Side-chain replacements in a minibinder against dTDP-4-dehydrorhamnose 3,5-epimerase

The target was a bacterial dTDP-4-dehydrorhamnose 3,5-epimerase.

Target sequence: MKITETFIQGLKVLEPKVFGDHRGWFMETYNEGTLKEAGIDIQFVQDNQSFSAAKGTLRGLHYQLNPNAQTKLVRCTKGAIFDVAVDIRKGSPTFGKWFGLELSAENKKQLLIPQGFAHGFMTVTDNVEVQYKVDNLYSPECDRGIIWNDSEIGIEWPLEITPILSEKDEKAPLLKDADNNFTYGEDK

Starting binder sequence: MEEIFEKALKLAEKLISEEDKNYRYGVAGKDEEELEDGKKIVTNVYVYKDENGELVAEAKQFIRQ

All structures and outcomes described here were computed rather than measured, and real binding may differ.

The first design made the replacements L15E and R64A in the starting binder, the initial baseline, and was predicted to weaken binding. Binder L15, in the helix, had rested against target T4 and V13, while R64, in the third strand, had formed a salt bridge with target E152. The variant could not be placed reliably, so either charging a nonpolar contact or removing the ion pair could have been responsible.

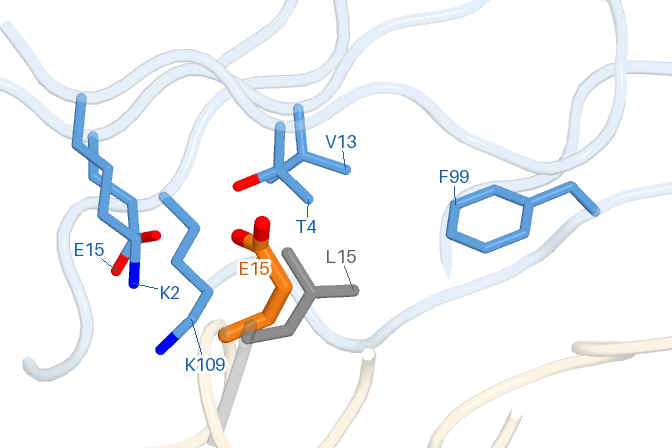
L15E is overlaid on the baseline pose near target T4, V13, E15 and K109, with the old side chain gray, the new one orange and target residues blue. Throughout, dashed lines are the polar contacts of just the one model drawn; the text goes by what most predictions agree on, which may be fewer bonds.

With K7I and L15S in the helix, the modelled interaction got weaker. Binder K7 had lain against target F7, and the new contacts were uncertain. Serine is probably too small and polar to cover target V13 as leucine did, although K7I may have contributed.

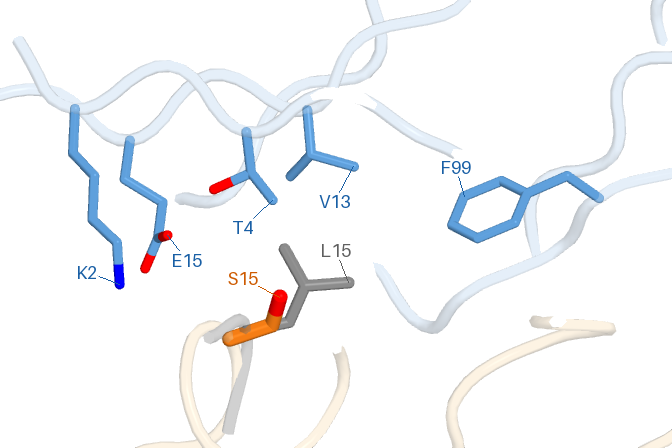
L15S is shown on the baseline pose beside target T4, V13 and F99.

Combining K14R, L15R, D20N and Q65D was predicted to destabilize the complex. In the baseline, binder K14 contacted target K2 and T4, loop residue D20 paired with target K109, and Q65 only grazed target E152. No dependable arrangement emerged. Plausible costs were the lost negative charge at position 20 and a positive arginine replacing leucine near target K109.

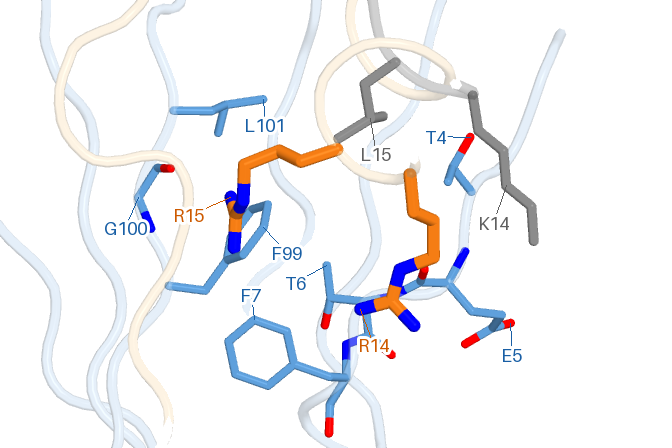
L15R and K14R are overlaid on the baseline pose, with target T4, T6, F7 and F99.

The set K14E, A28L, N44H and K60R was predicted to diminish binding. On the binder's strands, A28 and N44 had both touched target W98, and K60 had formed a salt bridge with target E156. Leucine may have been too bulky for the alanine's place, but with four replacements and no reliable pose, the cause remained open.

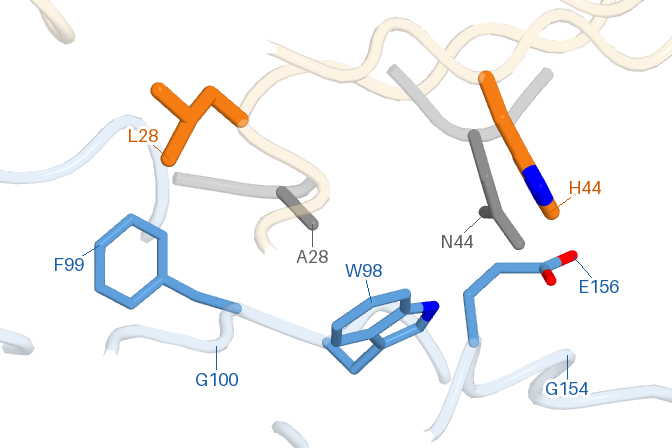
A28L and N44H appear with target W98, F99, G100, G154 and E156.

The pair L15T and D20Q was predicted to be damaging, and the starting binder remained the baseline. The new contacts could not be established. Threonine offers less nonpolar surface to target T4 and V13 than leucine, and glutamine cannot form the salt bridge with target K109. Every replacement of binder L15 so far had accompanied a loss, though none was tested alone.

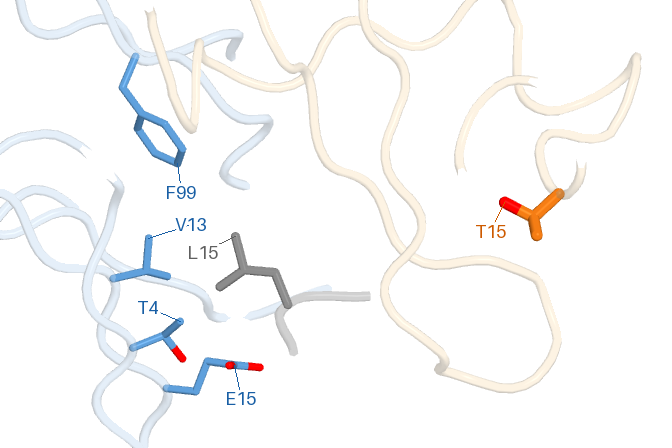
L15T is laid onto the baseline pose near target T4, V13, E15 and F99.

The next design carried I4F, A8M, K14E and S17A and was predicted to strengthen binding greatly. Binder I4 and A8 had made no consistent contact, whereas F4 and M8 both reached target F7. The larger nonpolar side chains probably helped by covering that aromatic ring. Binder E14 kept the backbone hydrogen bond to target K2 and the contact with T4, and now also lay against the oppositely charged K2. Position 17 stayed out of the interface.

In the binder's loop, Y23 gained contacts with target N107 and K109, and Y25 gained a backbone hydrogen bond to target E102, while strand residue N44 lost its bond to target G154. No single replacement could be credited, and all four passed into the new baseline.

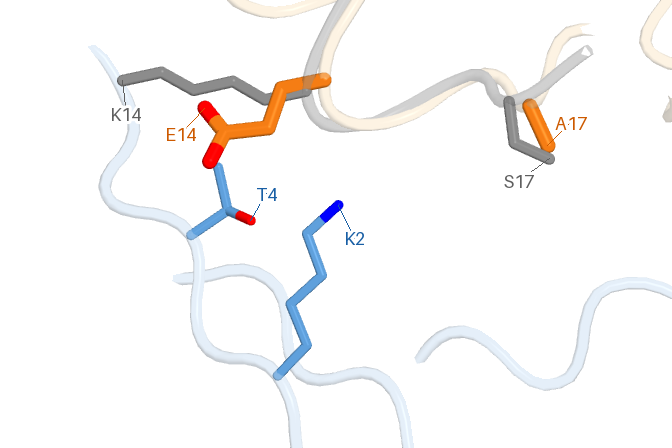
K14E and S17A are shown with target K2 and T4.

Introducing Y23W and E32V made the modelled interaction much weaker. Binder Y23 had hydrogen-bonded to the backbone of target E102 and sat against N107 and K109, but W23 held no lasting contact, suggesting that the larger ring did not fit. Position 32 remained marginal, near target K97. Binder N22 gained a hydrogen bond to target E106, but binder Y25, G26 and Y46 lost contacts with target L159, E102 and W98, respectively.

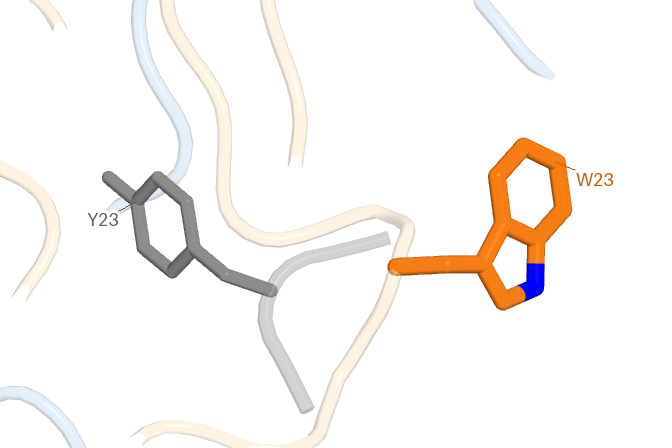
Y23W is shown with the baseline binder laid onto the new pose, and no target residue is near enough to draw.

Together, Y25W and N44F were predicted to weaken binding. Binder W25 retained the tyrosine's contacts with target E102, V124, P158 and L159, and F44 pressed against target W98 and E156, which asparagine had only brushed. However, binder Y46 lost its contact with W98 and its hydrogen bond to E156, and binder G26 lost its backbone bond to E102. The added bulk may have displaced these neighbours.

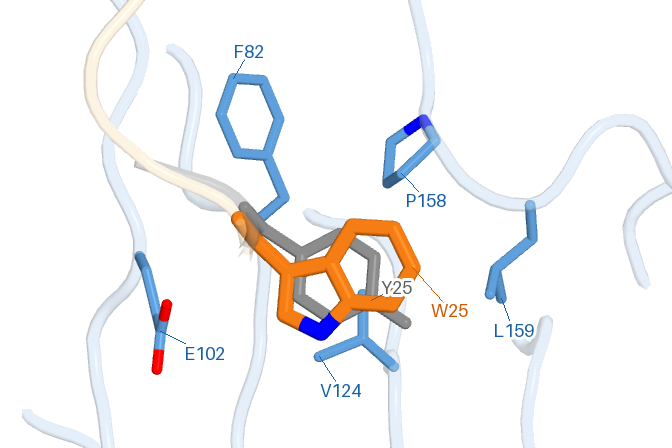
Y25W appears among target F82, E102, V124, P158 and L159.

A design with V27I and F62Y was predicted to be advantageous and became the baseline. In the binder's first strand, V27 had touched target F99, and the longer isoleucine reached L101 as well. Position 62 had no consistent contact before or after, so extended nonpolar packing was the likelier explanation. The gain came despite lost contacts between binder Y23, G26 and Y46 and target N107, E102 and W98, respectively.

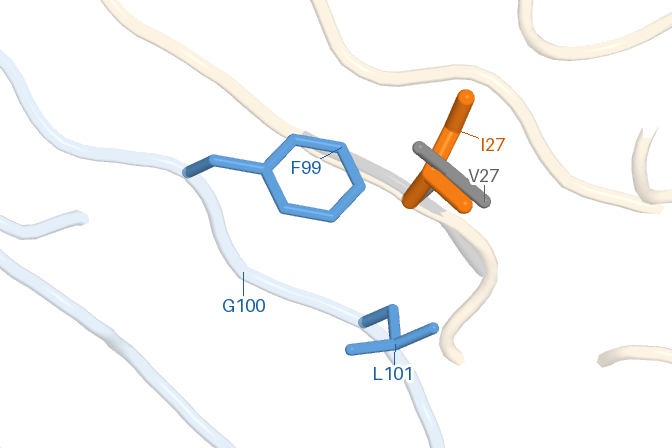
V27I is shown beside target F99, G100 and L101.

The replacements L11A, L15V, I27L and E32K were predicted to destabilize the complex severely. Binder L11, L15 and I27 had together covered target T4, T6, V13, F99 and L101, while E32 was peripheral. The variant had no trustworthy pose. Shortening both leucines and shifting the branch point at position 27 probably undermined packing across this largely nonpolar patch.

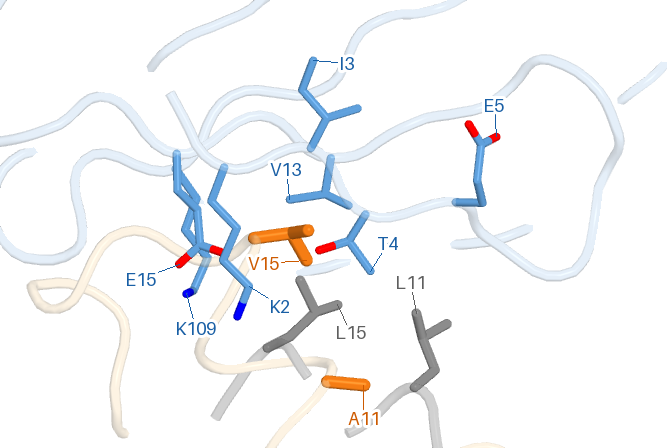
L15V and L11A are overlaid on the baseline pose near target K2, T4, V13 and K109.

With Y25N and E32P, binding was predicted to diminish sharply. The ring of binder Y25 had lain against target V124, P158 and L159, a surface that asparagine is poorly suited to cover. Proline, lacking a backbone NH, could also have distorted the binder's first strand. The modelled complex was too uncertain to separate these explanations.

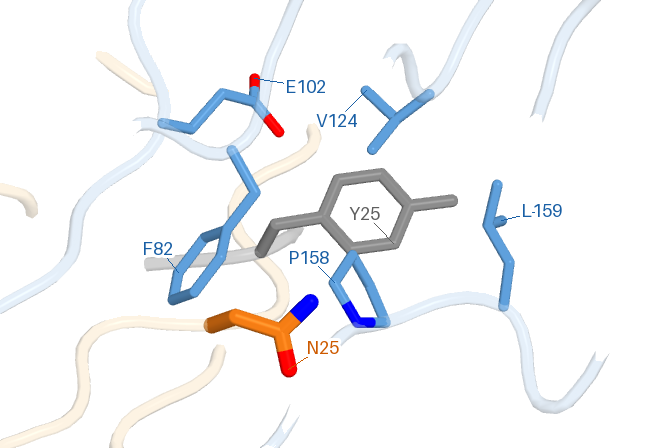
Y25N is drawn with target F82, E102, V124, P158 and L159.

The combination of Y23H, I27Y, G29L and R64Y was predicted to be highly damaging. It altered the binder's contacts with target E102 and K109 at position 23, F99 and L101 at position 27, and E152 at position 64. Binder G29 had lain just within reach of target F7, W98 and F99. Crowding at positions 27 and 29 was a plausible cause, but no reliable placement was available to confirm it.

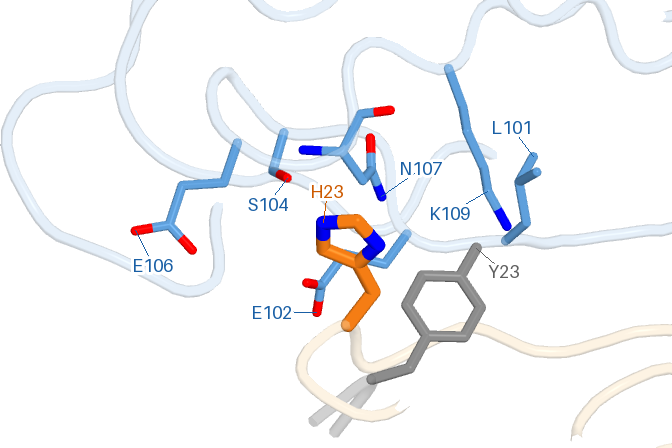
Y23H appears near target L101, E102, N107 and K109.

When A28D and G29D were introduced, the modelled interaction got far weaker. Binder A28 had touched target W98 and shared a backbone hydrogen bond with target G100, as paired strands do. The new contacts were unresolved, but adjacent negative charges would probably be costly to bury against target W98 and F99.

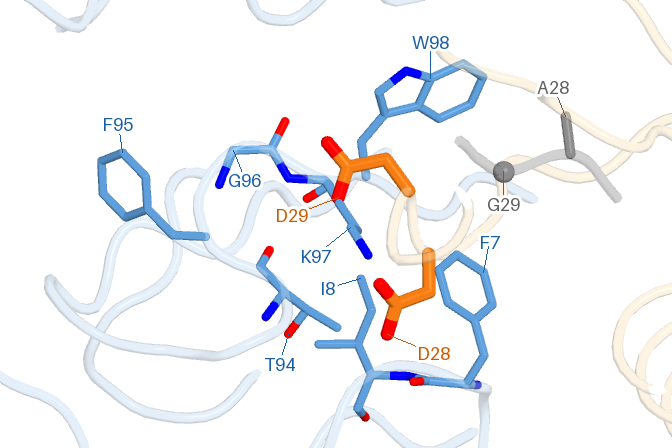
A28D and G29D are laid onto the baseline pose near target F7, G96, K97 and W98.

The pair N44V and K60R was predicted to stabilize the complex, and both were carried forward. In the binder's second strand, V44 traded the asparagine's hydrogen bond to target E156 for packing against W98 and E156. In the third, R60 formed a salt bridge with E156, which lysine had scarcely reached in the baseline. Binder G26 also regained its bond to target E102. Valine may have supplied nonpolar contact without the bulk of phenylalanine, though its effect was not separated from that of arginine.

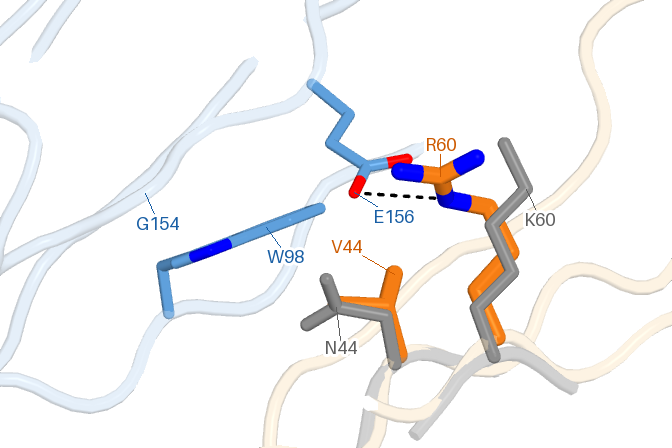
N44V and K60R are shown with target W98, G154 and E156.

Adding K21I and Y46R was predicted to be tolerated, with essentially no change, so the baseline was kept. Binder I21 made new contacts with target E106 and N107, and R46 bonded to the backbone of target E156 but lacked the tyrosine's packing. Binder E19 paired with target K109 while approaching the like-charged target E15, and binder Y23 regained target N107 but lost its hydrogen bond to E102. These gains and losses may have cancelled.

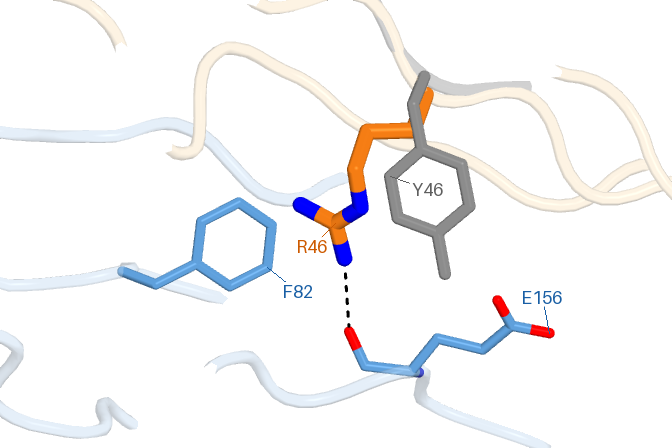
Y46R is shown beside target F82 and E156.

The best design overall carried I4F, A8M, K14E, S17A, V27I, N44V, K60R and F62Y. Its interface was modelled with confidence, and it was predicted to bind far more strongly than the starting binder.

Final binder sequence: MEEFFEKMLKLAEELIAEEDKNYRYGIAGKDEEELEDGKKIVTVVYVYKDENGELVAEARQYIRQ

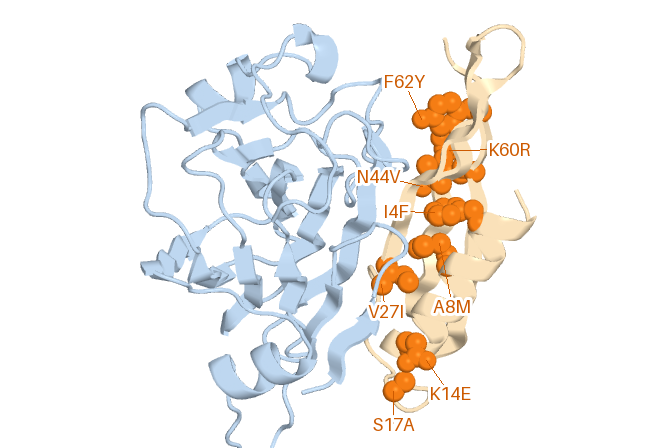
The whole final complex is shown with the target pale blue, the binder pale orange and side chains that differ from the start as orange spheres.

For this target, the predictions favored a binder helix with a nonpolar face: large side chains at positions 4 and 8 against target F7, and leucines at 11 and 15 over target T4, T6, V13 and F99. Binder E14 flanked these with a salt bridge to target K2. In the loop, they favored tyrosines at 23 and 25, the first against target E102 and K109 and the second over V124, P158 and L159.

Along the binder's first strand, the favored pattern was isoleucine at 27 against target F99 and L101, small residues at 28 and 29, and backbone pairing with target W98, G100 and E102. Binder K30, never varied, bonded to the backbone of target G96, E152 and I153. Around target E156, the predictions favored a compact nonpolar residue at 44 together with arginine at 60. They disfavored designs with polar or shorter residues at 15, tryptophan at 23 or 25, asparagine at 25, an aromatic ring at 27, or bulk or charge at 28 and 29. Because every design combined replacements, each of these single-position preferences remained an inference.